# Substitutions in a minibinder against a Hymenobacter protein

The site posed a problem of mixed chemistry. Built from loops and short stretches of strand, it set leucine, valine and proline among serines, asparagines and exposed backbone, so a binder had to cover nonpolar surface while satisfying the polar groups beside it. The target was a Fibrobacter succinogenes major paralogous domain-containing protein from Hymenobacter, possibly a single domain of it. All structures and binding effects described here were computed, and none was measured.

Target sequence: MSVNYAGNGGIKVGTKPHYGTFFKHADLNTIPVPAGWRIPTKQDYVKLLASQGLTLNSWESTDGADLASKRRLGQLMATSGWLKQDGYATNSSGFTAVPANLQVTNGSPNGEGTNCLLWTAEKNAEDSPVAFQIIQLPSDTYAAFGSYAVGYNPAHLPVRLVRDK

Starting binder, 71 residues: SDEEKDRVFLGAILAIPHYGPIAVDKRVSKKESLRLIRKIRRAIKRVKKVWPEYVGIFENQLKDIEEEVNN

Predicted structure:
Amino acid sequence: MSVNYAGNGGIKVGTKPHYGTFFKHADLNTIPVPAGWRIPTKQDYVKLLASQGLTLNSWESTDGADLASKRRLGQLMATSGWLKQDGYATNSSGFTAVPANLQVTNGSPNGEGTNCLLWTAEKNAEDSPVAFQIIQLPSDTYAAFGSYAVGYNPAHLPVRLVRDK
Amino acid sequence: SDEEKDRVFLGAILAIPHYGPIAVDKRVSKKESLRLIRKIRRAIKRVKKVWPEYVGIFENQLKDIEEEVNN
Repeated sequence: MSVNYAGNGGIKVGTKPHYGTFFKHADLNTIPVPAGWRIPTKQDYVKLLASQGLTLNSWESTDGADLASKRRLGQLMATSGWLKQDGYATNSSGFTAVPANLQVTNGSPNGEGTNCLLWTAEKNAEDSPVAFQIIQLPSDTYAAFGSYAVGYNPAHLPVRLVRDK
Repeated sequence: SDEEKDRVFLGAILAIPHYGPIAVDKRVSKKESLRLIRKIRRAIKRVKKVWPEYVGIFENQLKDIEEEVNN
């Protein structure tokens, strides 16, 4: 799915409808998921990265990848809105990751440009929710799975729906 | 180096989602919320020193957290 879920049940940024709806992880179960669709797993995002020739290291990050591999991450990223407007974010995949960051309070555009954070259905061994993350720093961009970005109530993150195989 | 400055920048990226949701949680004491806010503010202050042109995005988010805690 190339857009964030934008239905009811969470926080919306009214000036940024393309960011979708930001949910507490526990509230993902309120989404009326269409037949044949589901909330993504970590493996769905591993496959997404692999479709662009990217693999995760043992820390579930592309941070240690070579420069050519890191440049391919831009193929998943929206062409506008990111911290750096230097042509890195090509969106050639059509996935269109937007750097909407997270919501802690209601509905203001905050922290834009640095993070795409997308819930998975999963929790880690410590029972903390897991999100897929693309981070753009001034000098580097990488993807990871994180528990620290998503393990804290009441953090609200967007979510994508994926087609069940 | 730019790598060292990026690490300072990443510190703020991580501090906000790590401490912010806890700081605004009504089950947490105001004293603890303010302590967590100080951790976020310190991370932002470090960004301001090394990457001042990028600090505004974090200052806006801290302002929202502070308003939620102090309402």

The binder met the target mainly through its first and third helices. Each variant was compared with the parent sequence, meaning the best design up to that point. Substituted positions always belong to the binder.

## 1. Asp2 to Ala and His18 to Asn

Consider Asp2 to Ala with His18 to Asn: predicted affinity was neither appreciably raised nor lowered. In the first helix, position 2 only grazed target Ser139 with either side chain, and position 18 had no consistent partner. The parent was retained.

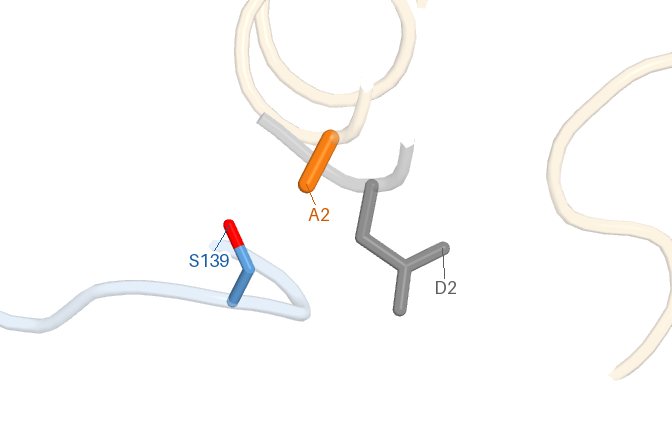
Asp2 to Ala beside target Ser139, with the old side chain gray, the new one orange and target residues blue. In every panel, a dashed line is a polar contact in that particular model; only those that persist from model to model count as bonds in the text.

## 2. Trp51 to Tyr

With Trp51 to Tyr, the binder's predicted hold tightened. Both rings rested against target Pro138 from a binder loop. Aromatic faces generally suit proline, but the contacts did not explain the preference for the smaller ring. This variant became the parent.

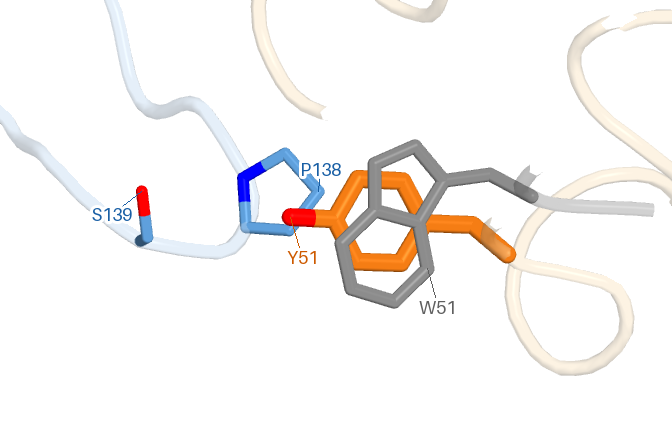
Trp51 to Tyr near target Pro138 and Ser139.

## 3. Phe9 to Tyr

The computed effect of Phe9 to Tyr on binding was severely detrimental. Phe9, in the first helix, had nestled among target Leu83, Thr114, Leu137 and Pro138, whereas the variant could not be placed reliably. This largely nonpolar patch probably lacked room or a partner for the added hydroxyl.

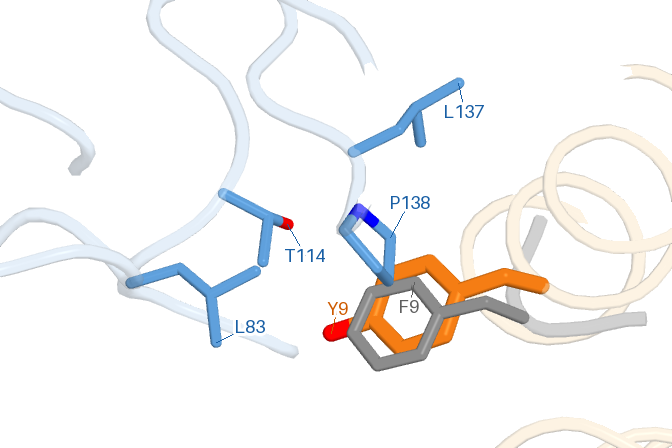
Phe9 to Tyr among target Leu83, Thr114, Leu137 and Pro138.

## 4. Pro17 to Gln and Glu68 to Asp

What Pro17 to Gln and Glu68 to Asp produced was tighter predicted binding. Pro17 had only brushed target Leu102; glutamine lay against it and hydrogen-bonded to target Asn101. Asp68, in the third helix, came within slight reach of target Ser108. Binder Pro21 and Asp25 also gained contact with target Asn153, and binder Arg27 with the target's Tyr152 backbone. Both substitutions were carried forward, their contributions unresolved.

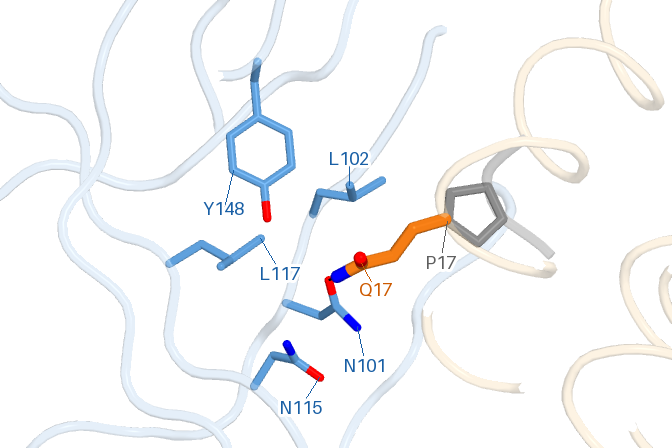
Pro17 to Gln near target Asn101 and Leu102.

## 5. Asp6 to Glu and Tyr51 to Pro

Asp6 to Glu was combined with Tyr51 to Pro, and modelled binding worsened sharply. Asp6, in the first helix, had touched target Leu137 and hydrogen-bonded to target Ser139 and the backbone of Ser139 and Asp140. No dependable complex emerged. Either the longer acid or the loss of the ring against target Pro138 could have been responsible.

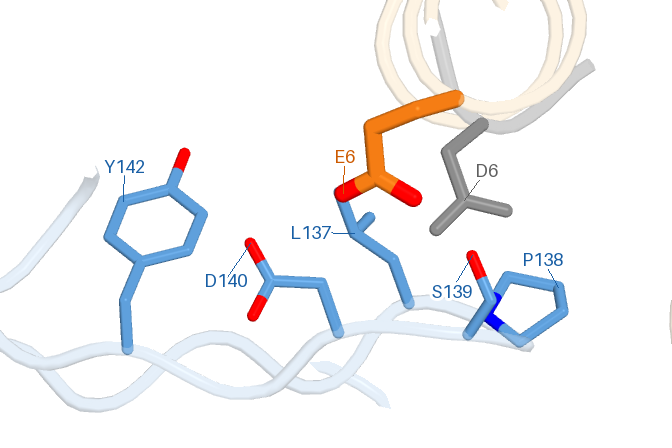
Asp6 to Glu, superimposed on the parent's pose, near target Leu137, Ser139 and Asp140.

## 6. Gln17 to Glu and Ile57 to Ala

In the variant with Gln17 to Glu and Ile57 to Ala, predicted recognition was far poorer. Glu17 kept the glutamine's partners and added a hydrogen bond to target Asn115. Ala57, in the third helix, lost isoleucine's light contact with target Leu83 and Thr114, and binder Ile22 left target Tyr152. The added hydrogen bond evidently could not offset the costs.

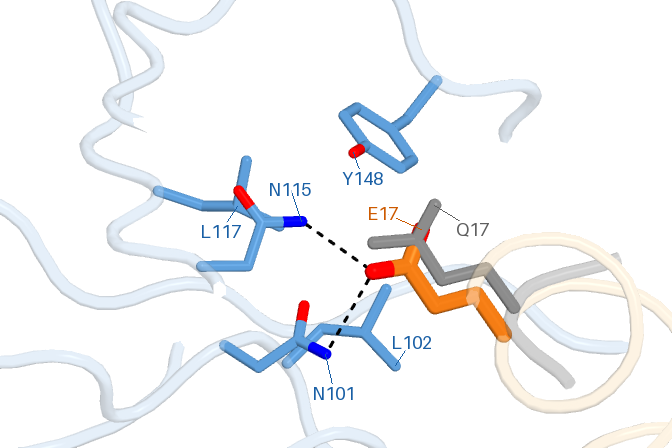
Gln17 to Glu near target Asn101, Leu102 and Asn115.

## 7. Asp6 to Tyr and Pro21 to Ile

Consider Asp6 to Tyr with Pro21 to Ile: predicted affinity was greatly lowered. The binding geometry became uncertain. Tyrosine could hardly have reproduced the aspartate's short-range hydrogen bonds, but the proline that lay against target Val104 had also gone, leaving the cause ambiguous.

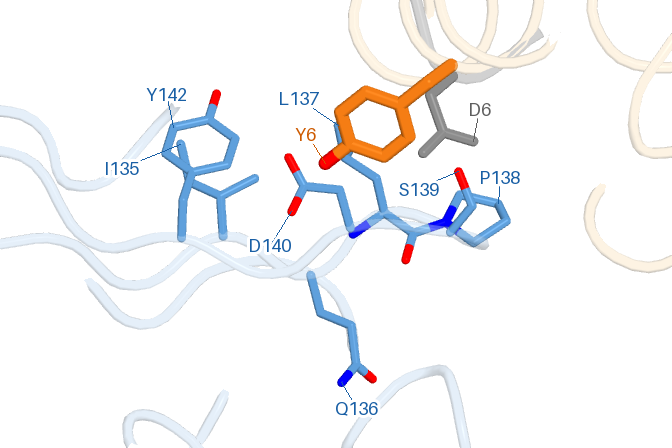
Asp6 to Tyr, overlaid on the parent's pose, beside the target segment from Ile135 to Asp140.

## 8. Gln17 to Glu

With Gln17 to Glu alone, the modelled hold loosened. Glutamate stayed against target Leu102 but hydrogen-bonded to target Tyr148 instead of Asn101. Since the two side chains are similar in size, the likely cost was stripping water from a charge beside leucine. The larger loss in variant 6 suggested that Ile57 to Ala had added harm there.

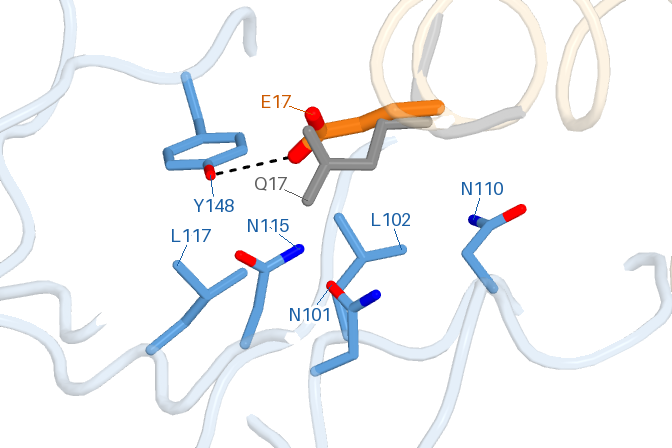
Gln17 to Glu near target Asn101, Leu102 and Tyr148.

## 9. Phe9 to Met and Val24 to Ser

The predicted effect of Phe9 to Met with Val24 to Ser was detrimental. Methionine reached target Leu83 and Pro138 but not Thr114 or Leu137, suggesting that a flexible chain filled the patch less fully than a ring. Position 24, at the end of the first helix, exchanged faint contacts for another with target Asn106 and may also have contributed.

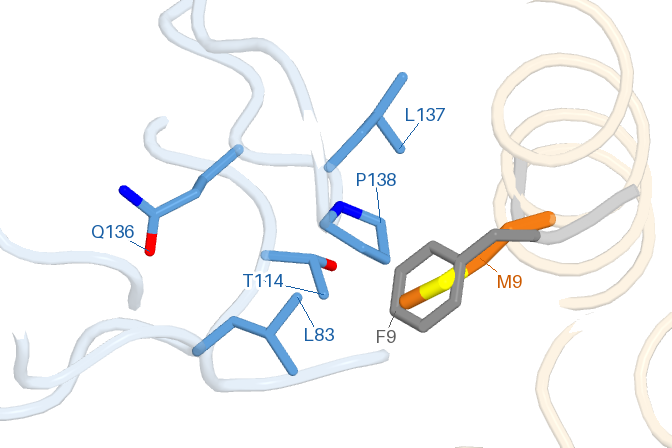
Phe9 to Met among target Leu83, Thr114, Leu137 and Pro138.

## 10. Ile57 to Asn and Gln61 to Asn

What Ile57 to Asn and Gln61 to Asn yielded was much weaker computed binding. Position 57 moved from the edge of target Leu83 and Thr114 toward Glu112, position 61 shifted from target Gly111 to Asn110, and binder Pro21 lost its backbone hydrogen bond to target Asn153. As in variant 6, removing a nonpolar side chain may have unsettled the third helix.

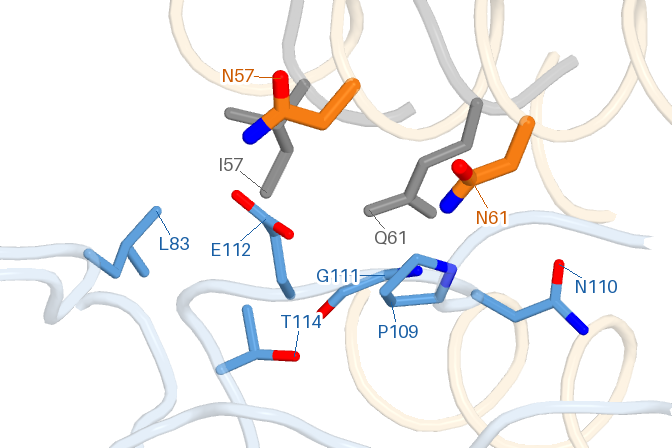
Ile57 to Asn and Gln61 to Asn near target Leu83, Asn110, Gly111, Glu112 and Thr114.

## 11. Val28 to Leu and Tyr51 to Gln

For Val28 to Leu with Tyr51 to Gln, predicted binding worsened greatly. Loop position 28 stayed clear of the target, and Gln51 still met target Pro138, so the contacts did not account for the loss. Losing the aromatic face and disturbing the binder's own fold were both possible causes.

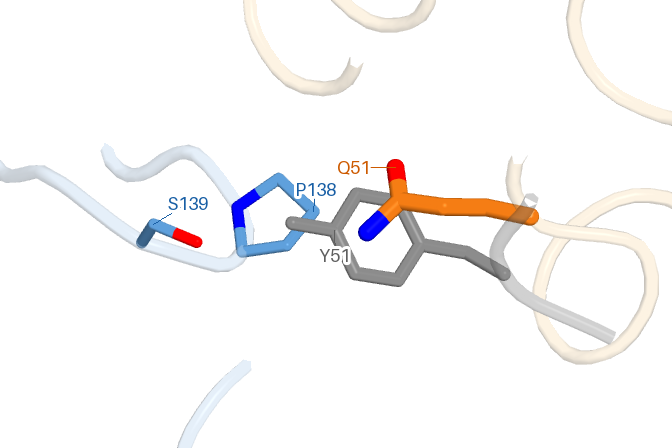
Tyr51 to Gln near target Pro138 and Ser139.

## 12. Asp6 to Val and Leu10 to Trp

In the variant with Asp6 to Val and Leu10 to Trp, computed recognition was much poorer. Both original residues had adjoined target Leu137, and no credible arrangement remained. Valine removed side-chain hydrogen bonding while tryptophan added bulk one helical turn away.

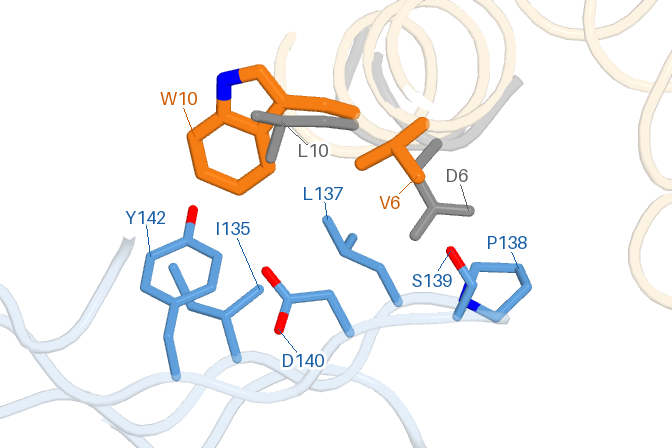
Asp6 to Val and Leu10 to Trp, placed on the parent's pose, near target Leu137 and Ser139.

## 13. Asp6 to Tyr and Tyr54 to Trp

Consider Asp6 to Tyr with Tyr54 to Trp: expected affinity fell steeply. Tyr54, in the third helix, had covered target Leu83 and Pro138. The complex was poorly defined, as with Tyr6 in variant 7, so little could be inferred about Trp54.

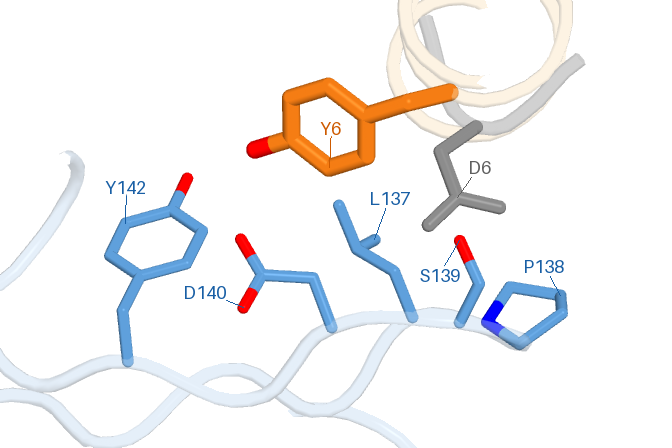
Asp6 to Tyr, superimposed on the parent's pose, near target Leu137, Ser139 and Asp140.

## 14. Phe9 to Trp

With Phe9 to Trp, the predicted hold loosened drastically. The model no longer settled on a position for the binder. Together with the tyrosine result, this suggested that the space between target Leu83 and Leu137 excluded larger or more polar rings.

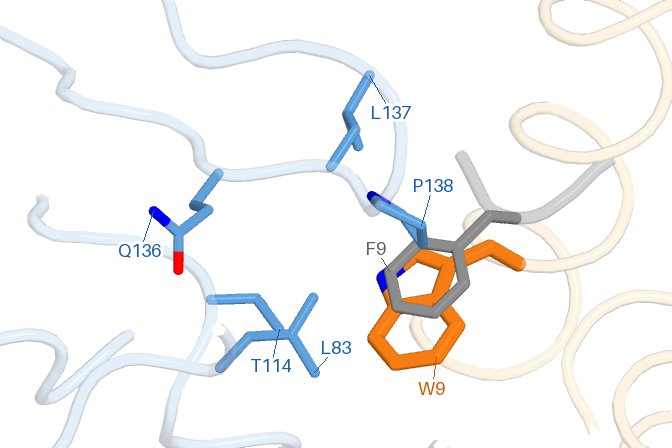
Phe9 to Trp among target Leu83, Thr114, Leu137 and Pro138.

## 15. Pro21 to Phe and Tyr51 to Arg

The modelled effect of Pro21 to Phe with Tyr51 to Arg was unfavorable. Phe21, in the first helix, kept proline's contacts and spread onto target Leu102, while Arg51 remained against target Pro138. The wider contact did not explain a loss, although position 51 had again given up its ring.

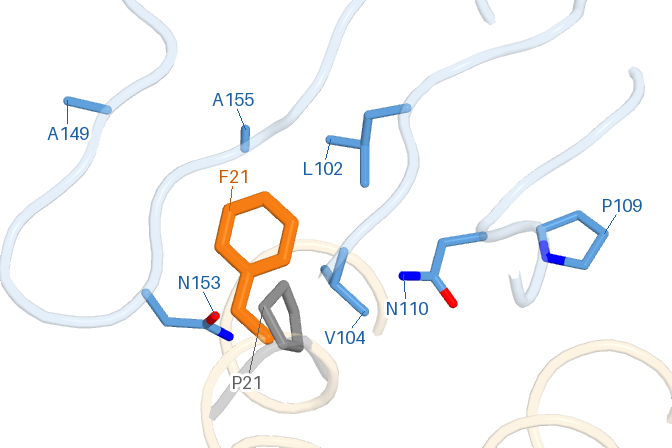
Pro21 to Phe near target Leu102, Val104 and Asn153.

## 16. Asp6 to Val

What Asp6 to Val produced on its own was far weaker predicted binding. No reliable complex formed, so this substitution could have sufficed for the loss in variant 12. Valine presumably left target Ser139 and the adjacent backbone without their hydrogen-bond acceptor.

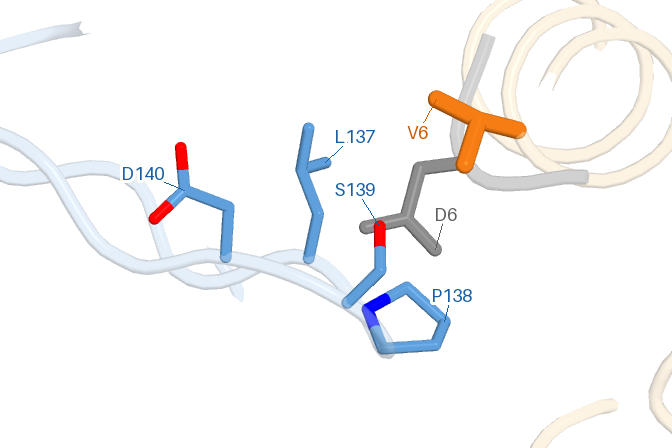
Asp6 to Val near target Leu137, Ser139 and Asp140.

## 17. Asp2 to Glu and Gln17 to Met

Under Asp2 to Glu and Gln17 to Met, predicted binding held about level. Either acid touched target Ser139. Methionine lost the hydrogen bond to target Asn101 but lay along Leu102 and Tyr148, suggesting that a long, uncharged side chain mattered more than that bond. The parent was retained.

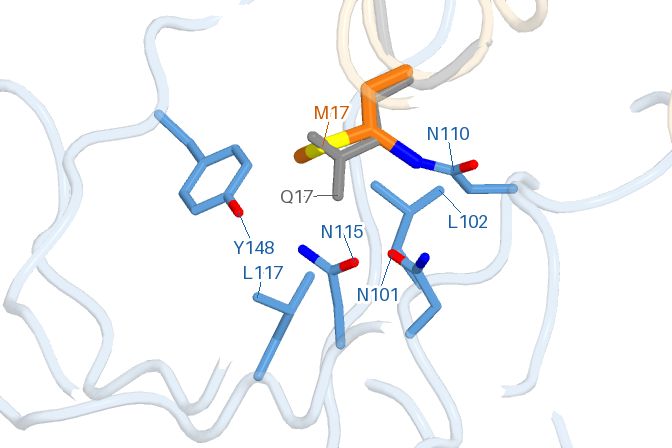
Gln17 to Met near target Asn101, Leu102 and Tyr148.

## 18. Arg42 to Glu and Asp64 to Asn

In the variant with Arg42 to Glu and Asp64 to Asn, predicted recognition was better. Position 42, in the second helix, remained away from the target. Unlike aspartate, Asn64 settled against target Ser108, while binder Asp68 gained contact with target Gly107 and a hydrogen bond to the Ser108 backbone. A neutral amide may have eased the third helix toward this loop, though neither substitution was tested alone. Both were kept.

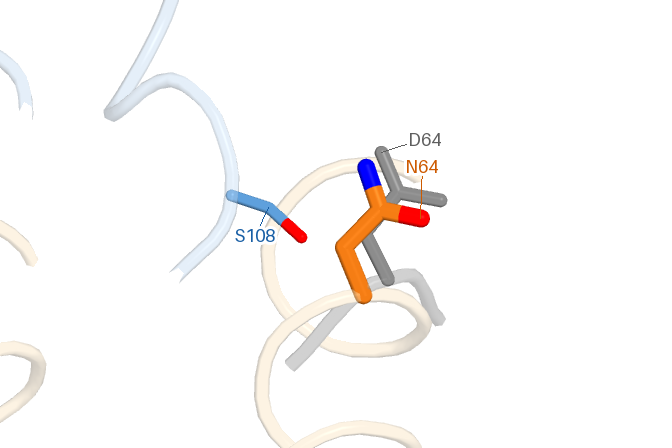
Asp64 to Asn beside target Ser108.

## What the predictions favored

Variant 18 was the best design, with a confidently modelled interface and far better predicted binding than the start. It carried Pro17 to Gln, Arg42 to Glu, Trp51 to Tyr, Asp64 to Asn and Glu68 to Asp.

Final binder: SDEEKDRVFLGAILAIQHYGPIAVDKRVSKKESLRLIRKIREAIKRVKKVYPEYVGIFENQLKNIEEDVNN

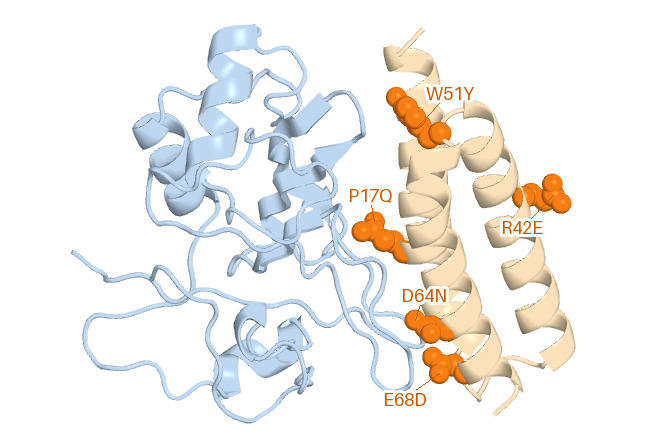
The final complex, with the target pale blue, the binder pale orange and side chains differing from the start as orange spheres.

The predictions favored two anchors in the first helix: a short carboxylate at position 6 for target Ser139 and the neighboring backbone, and phenylalanine at position 9 for target Leu83, Thr114, Leu137 and Pro138. Around them, they favored tyrosine at 51 against target Pro138 and a long, uncharged residue at 17 against target Leu102. Paired substitutions gave weaker support to isoleucine at 57, and to Asn64 and Asp68 along the target's Ser108 loop, while position 2 appeared tolerant.

The predictions argued against replacing Asp6, enlarging Phe9 or placing a negative charge at 17. Less certainly, they also disfavored removing the ring at 51 or the nonpolar side chain at 57.